User: The target is the flagellar FliJ protein.

Target sequence: MTRKVDPANPWCPLEKHAEIKAQQAAQRVAEQQRRLSAAMHQQKTIDQYAQELSAKSSVWMGADAGCQAFLLGGIQQFQDTIRAVSKTQQSSVENLLSTRDVALEDLRSADAYRRRIVAISDQHALSLKQAAHRAERRLEDDLRNISPTWVFTDR

Starting minibinder: PSEIELLEAEIEEYEEVIESYQELLADIIKQNPNGNPNVDELARGFREFLRKNTKLYKKLKRKLKRLKS

Backbone model:
């Protein structure tokens, strides 16, 4: 925010607080997005290994009709291991998605509050300016009402 | 097919699978410099598979040597 807050404005502490809260919420969103992106990359990596192993396993089993029972059992058991790891990583991604969505909502709320405080502060500043202008005009009118005396009695 | 021919085919199959798993494990280690726990679990699975099947493979090779002596 490039807007400067007038220190004499009675809304100044609340504007500053609202700005800090919005900045903190934005920082939390950025951190959660970094964590989510890393977890999604790791999910893709695990799934790529699972896919590659599945393709290799299909070639081995199809190429030899007498593929050994112990080897087949070992391959099957390991495929189950990869699937379990992939499911655990997917749960981590889902949890990070939820956390990121909460951070985004917090940011939206903090920014909406900040905008509301700025609008109140601007309206208050306008009201003070208008009141000062009305007071200045009254003073000018009072001096004009005295002016005929000044003209006749000068010096 | 002779007993020796069947055993040689079985040994070749183990060699192919072991080599393929070794290649995948090497890649997993290379791709996990930060030690993600789920990827570490996967690497442990590969190591256990390789340990178990290398042991069986060596047993088959000893049997083949006995049959050819």
């Amino acid at each position: 925010m490039t807007r400067k807050v007038d220190p004499a404005n009675p809304w100044c502490p609340l504007e500053k607080h609202a700005e800090i809260k919005a900045q903190q919420a934005a920082q939390r969103v950025a951190e959660q997005q970094r964590r989510l992106s890393a977890a999604m990359h790791q999910q893709k990596t695990i799934d790529q290994y699972a896919q590659e192993l599945s393709a290799k396993s299909s070639v081995w089993m199809g190429a030899d009709a007498g593929c050994q029972a112990f080897l087949l059992g070992g391959i099957q058991q390991f495929q189950d291991t990869i699937r379990a790891v992939s499911k655990t990583q997917q749960s981590s991604v889902e949890n990070l998605l939820s956390t990121r969505d909460v951070a985004l909502e917090d940011l939206r709320s903090a920014d909406a509050y900040r905008r509301r405080i700025v609008a109140i502060s601007d309206q208050h500043a306008l009201s003070l300016k208008q009141a000062a202008h009305r007071a200045e005009r009254r003073l000018e009118d009072d001096l004009r009402n005295i002016s005929p005396t000044w003209v006749f009695t000068d010096r | 097919p002779s007993e020796i021919e069947l055993l040689e085919a079985e040994i070749e199959e183990y060699e192919e699978v072991i080599e393929s798993y070794q290649e995948l494990l090497a890649d997993i280690i290379k791709q996990n410099p930060n030690g993600n726990p789920n990827v570490d679990e996967l690497a442990r699975g590969f190591r256990e598979f390789l340990r178990k099947n290398t042991k069986l493979y060596k047993k088959l090779k000893r049997k083949l040597k006995r049959l050819k002596s």

Expert: The structures and binding outcomes here are all predictions, with no affinity measurements behind them.

User: Binder Q31 only grazes target Y49. Does the binder bind better with Q31V?

Expert: No, it is predicted to bind worse. The variant has no reliably modelled pose, so contacts cannot explain why. The starting design remains the incumbent.

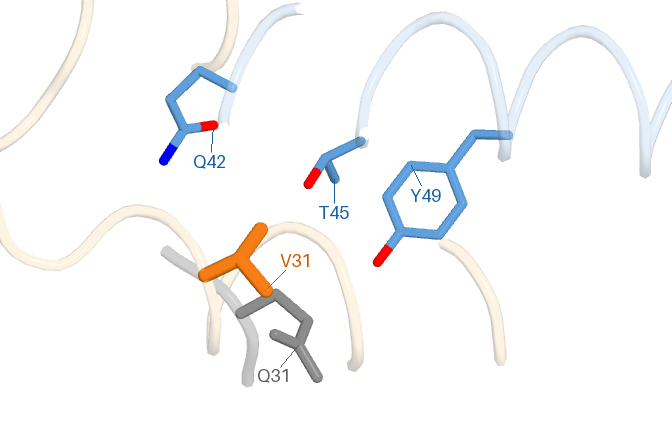
Q31V near target Q42, T45 and Y49, with the old side chain gray, the new one orange and target residues blue. The close-ups each come from a single predicted structure, whose polar contacts are dashed; the description keeps to bonds found in a majority of the models.

User: S20, in the binder's first helix, rests against target K56 and W60. Is binding diminished with S20G?

Expert: Yes, predicted binding is diminished. Again no dependable pose emerges, though glycine's flexibility may destabilize the helix.

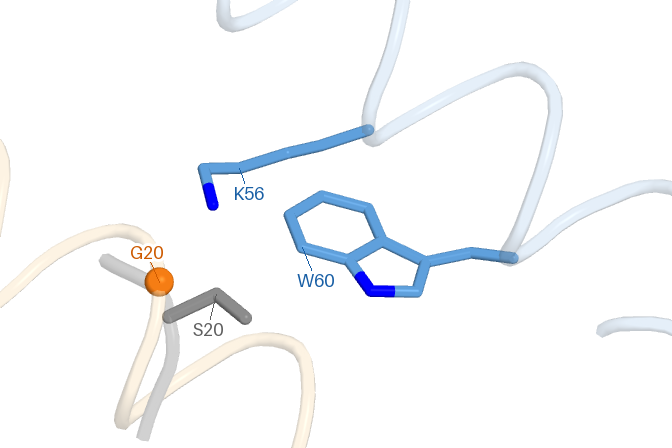
S20G beside target K56 and W60.

User: Binder E10 lies against target Q68. Would E10Y bind more weakly than the incumbent, or more strongly?

Expert: Probably neither; the predictions are roughly equal. Tyrosine also meets target Q68, which gains a hydrogen bond from binder Y14 without evident benefit. E10 stays.

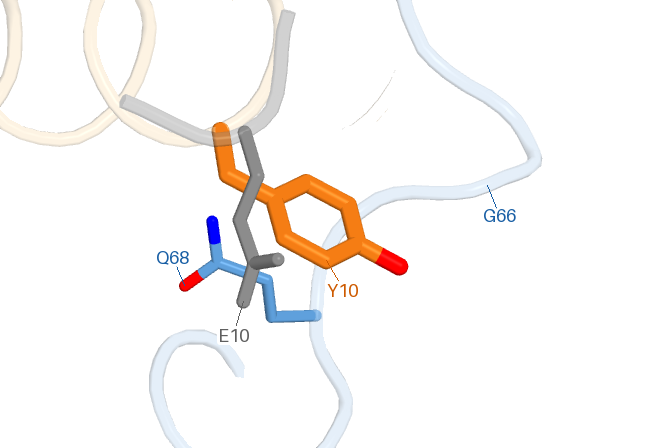
E10Y near target G66 and Q68.

User: Binder Y21 sits among target L53, W60 and F78. Does Y21F give FliJ a stronger partner?

Expert: Yes, a stronger predicted partner, and the new incumbent. F21 contacts target L53 and F78, while binder E13 leaves target C67. Removing the hydroxyl probably suits this hydrophobic patch, since burying a polar group without a partner is costly.

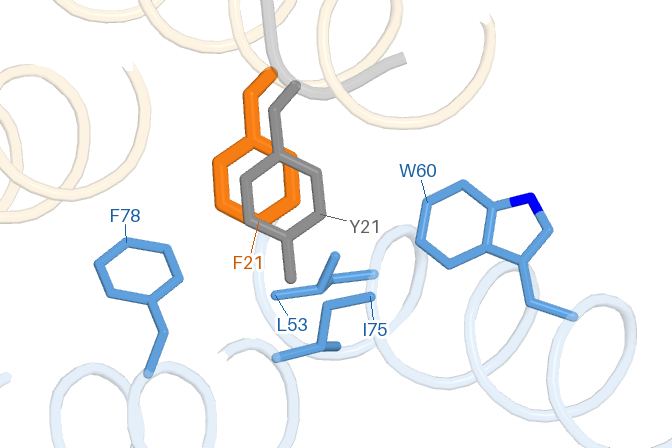
Y21F among target L53, W60, I75 and F78.

User: V39, in the binder's second helix, touches target Q42 and I46. Does V39M retain less affinity than the incumbent?

Expert: No, it is predicted to hold more, and is carried forward. Methionine keeps both contacts and reaches target T45, suggesting that a longer side chain covers this helix face better.

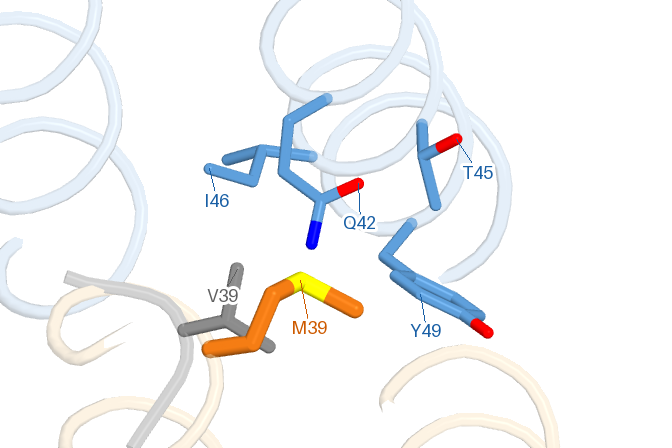
V39M beside target Q42, T45, I46 and Y49.

User: Binder L24 meets target Y49 and E52. Is binding better with L24M?

Expert: No, it is computed to be about the same. Methionine touches the same pair, apparently an even exchange of similarly sized hydrophobic groups. L24 stays.

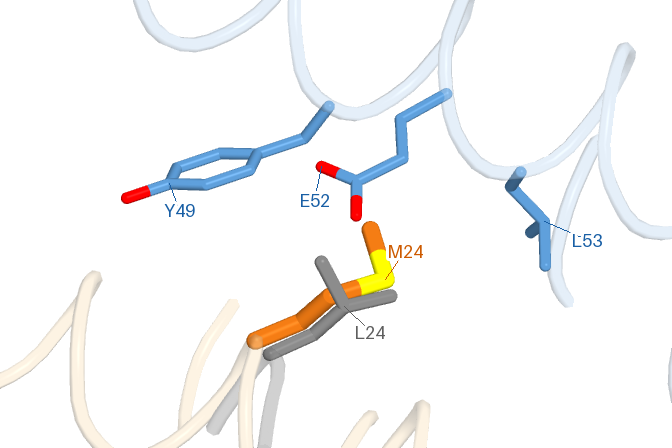
L24M near target Y49, E52 and L53.

User: Binder N53, in the second helix, just brushes target L71. Does N53S diminish binding?

Expert: Yes, modelled binding falls. Serine skims target F70 and L71. Binder Y14 and L42 gain contacts with target F78 and F70 between them, but binder E16 loses its hydrogen bond to target W60, and binder V17 leaves target I75. Those losses may outweigh the gains.

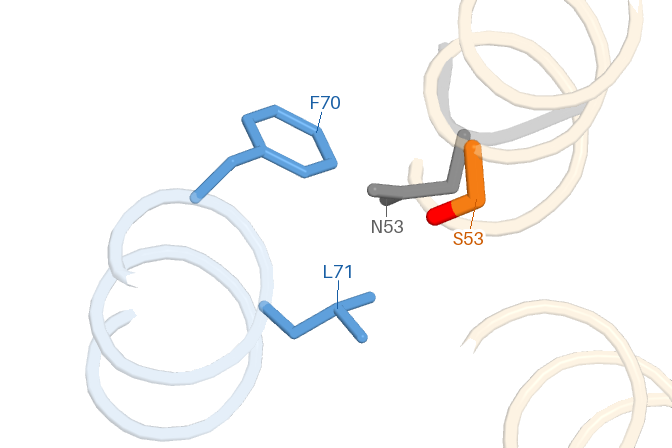
N53S near target F70 and L71.

User: N36, in the binder's loop, leans on target Q42. Would N36S bind more weakly or more strongly?

Expert: Probably neither; expected binding is roughly equal. Serine hydrogen-bonds to target Q42, so either small polar residue seems to fit. N36 stays.

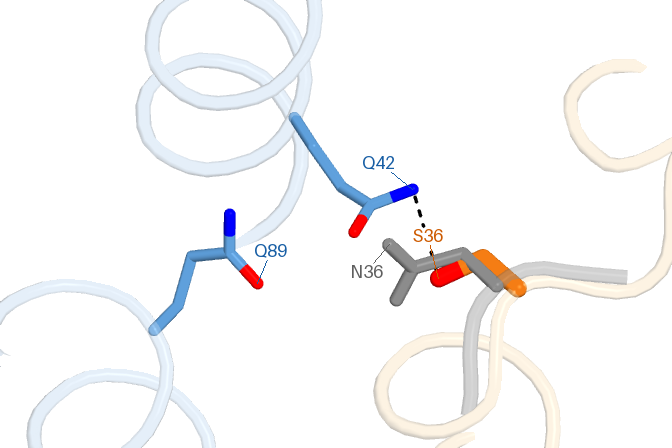
N36S near target Q42 and Q89.

User: Binder E13 hydrogen-bonds to target Q68 and touches L71, while binder F21 now meets target L53, W60 and F78. Does E13D+F21Y make a stronger partner?

Expert: No, a weaker one in the predictions. D13 exchanges its contacts for target C67, Y21 keeps the same neighbors, and binder N36 gains a hydrogen bond to target Q42. Given the earlier Y21F result, the restored hydroxyl probably contributes; the effect of E13D alone is unknown.

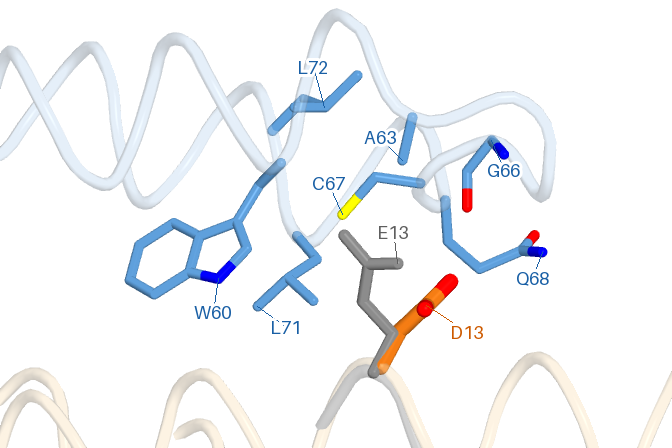
E13D amid target W60, A63, G66, C67, Q68, L71 and L72.

User: Binder E16 lies against target W60 and hydrogen-bonds to it. Does E16W retain less affinity than the incumbent?

Expert: Yes, it retains less predicted affinity. Tryptophan touches target V59 and W60 but forms no hydrogen bond there. Its bulky ring may be a poor substitute for an acidic group.

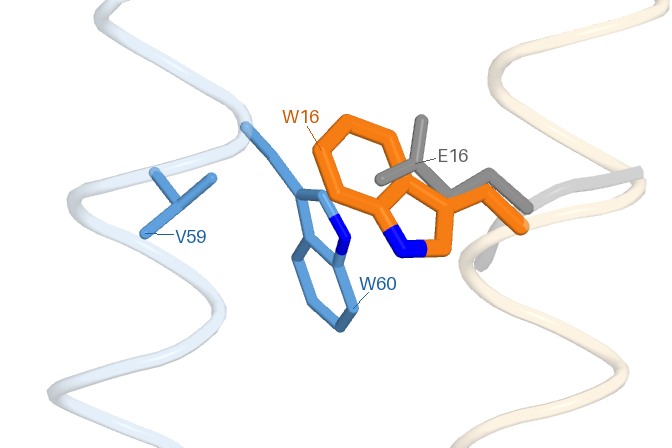
E16W beside target V59 and W60.

User: Binder Q31 now lightly touches target Q42 and Y49. Does the binder do better with Q31F?

Expert: No, predicted binding is worse. The ring makes the same marginal contacts, and binder D27 loses its hydrogen bond to target Y49. With valine also unfavorable, this peripheral position may prefer a polar residue.

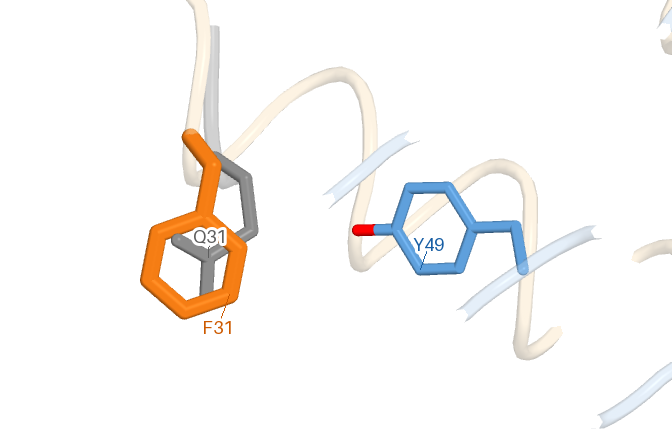
Q31F near target Y49.

User: Binder E13 contacts target Q68 and L71, and binder M39 covers target Q42, T45 and I46. Is binding diminished with E13L+M39F?

Expert: No, predicted binding is enhanced, and both changes enter the incumbent. L13 gives up a hydrogen bond to target Q68 and settles against W60 and L71, while F39 keeps methionine's partners. Hydrogen bonds form from binder S20 to target K56 and from binder N36 to target Q42 and Q89, though binder E16 loses its bond to target W60. Better hydrophobic packing is plausible, but neither change can be credited alone.

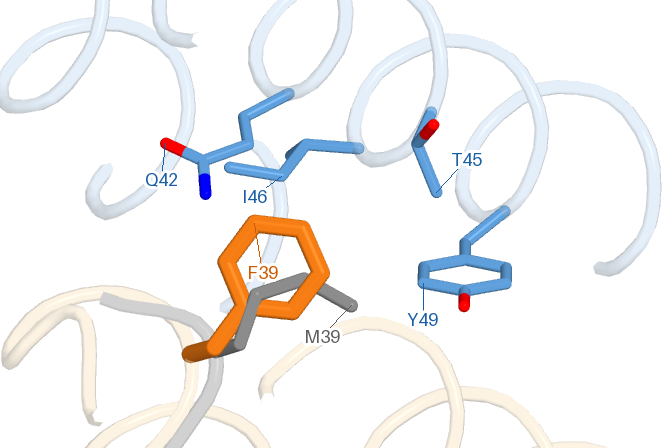
M39F beside target Q42, T45, I46 and Y49.

User: Binder F46, in the second helix, presses against target F78 and I82. Would F46A bind more weakly or more strongly?

Expert: More strongly, the predictions suggest, making it the incumbent. Alanine keeps only target F78. Binder L24 now reaches that ring too, binder F49 meets target L71, and binder E16 regains its bond to target W60. Binder V17 and S20 lose packing against target I75 and K56, respectively. Removing a bulky ring may let the helices seat more comfortably.

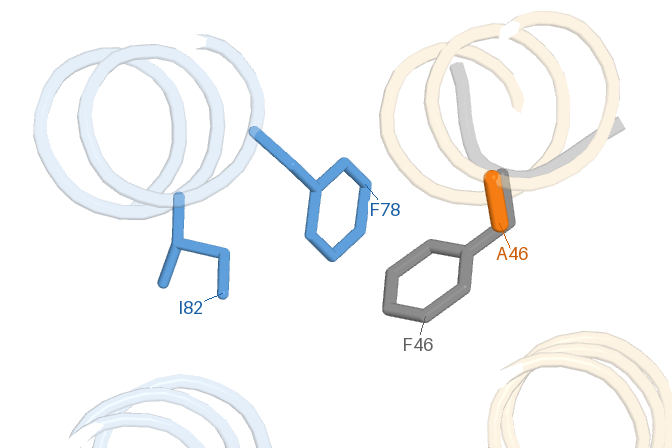
F46A beside target F78 and I82.

User: Binder A46 touches target F78. Does A46V give FliJ a stronger partner?

Expert: No, an equivalent one as modelled. Valine makes the same contact, so there seems to be room for a little more bulk. A46 stays.

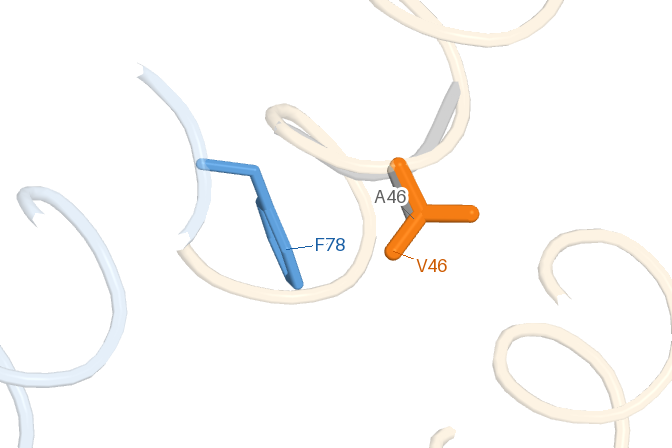
A46V beside target F78.

User: Binder E10 now grazes target A65 and C67, while binder L42 rests on target Y49, I82 and V85. Does E10D+L42F retain less affinity?

Expert: Yes, computed affinity is lower. D10 hydrogen-bonds to target Q68, and F42 trades target V85 for F78. Binder N38 and E41 also leave V85, and binder I28 loses its backbone hydrogen bond to target Y49. The larger ring might displace its neighbors, but the two changes are not tested separately.

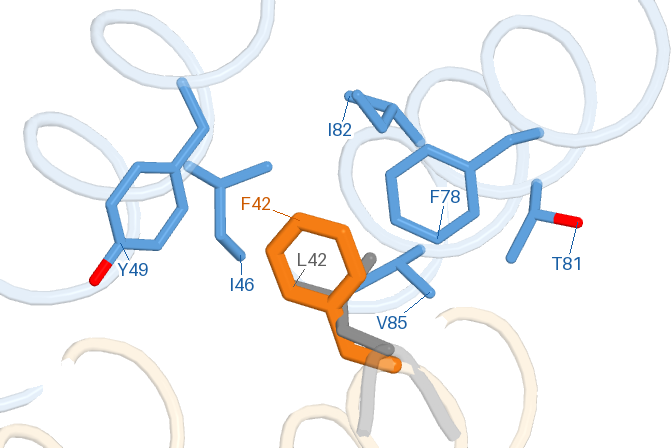
L42F among target I46, Y49, F78, T81, I82 and V85.

User: Binder S20 hydrogen-bonds to target K56 and touches W60. Is binding better with S20W?

Expert: No, it is predicted to be about the same, so S20 stays. Tryptophan spreads across target E52, L53, K56 and W60, but the hydrogen bond disappears and binder F21 loses target W60. Gains and losses may cancel.

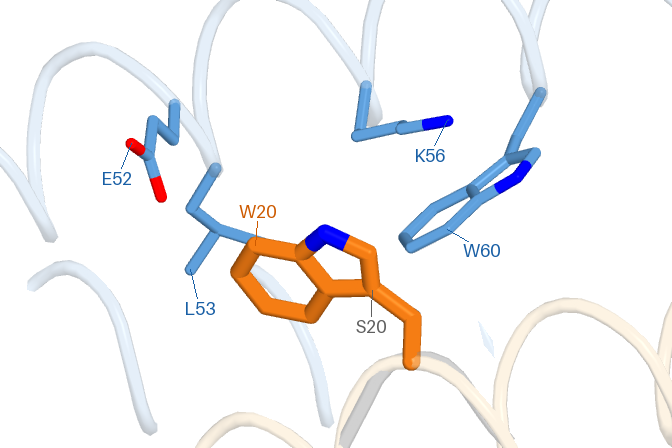
S20W near target E52, L53, K56 and W60.

User: Binder E16 and S20 both touch target W60, and hydrogen-bond to target W60 and K56, respectively. Does E16D+S20A diminish binding?

Expert: No, predicted binding is undiminished but no better, so the incumbent stands. D16 only brushes target W60, A20 rests against it, and binder F21 loses it. Both hydrogen bonds vanish, suggesting neither is essential.

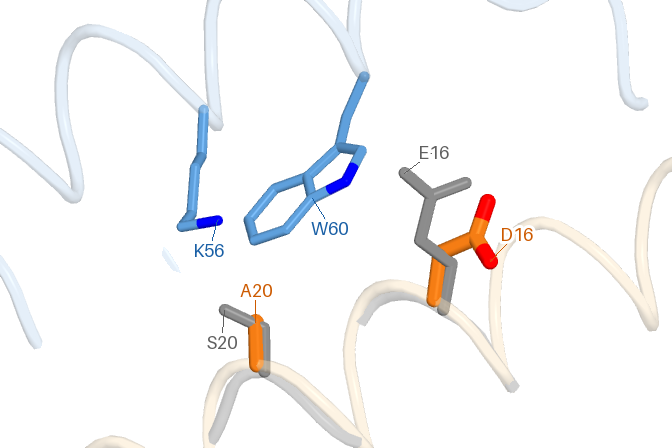
E16D+S20A beside target K56 and W60.

User: Which design is best overall?

Expert: The one carrying E13L+Y21F+V39F+F46A. It is predicted to bind far better than the start, with a confidently modelled interface.

Final sequence: PSEIELLEAEIELYEEVIESFQELLADIIKQNPNGNPNFDELARGAREFLRKNTKLYKKLKRKLKRLKS

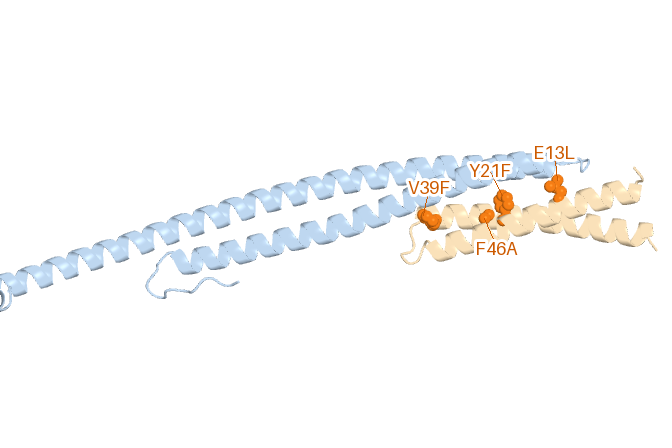
The final complex, with the target pale blue, the binder pale orange and side chains that differ from the start as orange spheres.

User: What does this target want from a binder?

Expert: The predictions favor a hydrophobic face with carefully placed bulk. On the binder's first helix, L13 and V17 cover target W60 and L71, while binder F21 and L24 meet target F78. Position 21 does better without a hydroxyl. On the second helix, position 39 favors a hydrophobic side chain larger than valine against target Q42, T45 and I46, although binder F39 and L13 are supported only as a pair. Position 46 favors alanine or valine over phenylalanine opposite target F78. Binder L42 extends the face to target Y49, I82 and V85, and binder F49 to target L71, G74 and I75.

Around the edge, binder D27 hydrogen-bonds to target Y49, and binder N36 to target Q42 and Q89, though serine also serves at 36. The predictions favor keeping binder Q31, N53 and an acidic residue at 16. They argue against glycine at 20, tryptophan at 16, valine or phenylalanine at 31, serine at 53, and the combinations E13D+F21Y and E10D+L42F.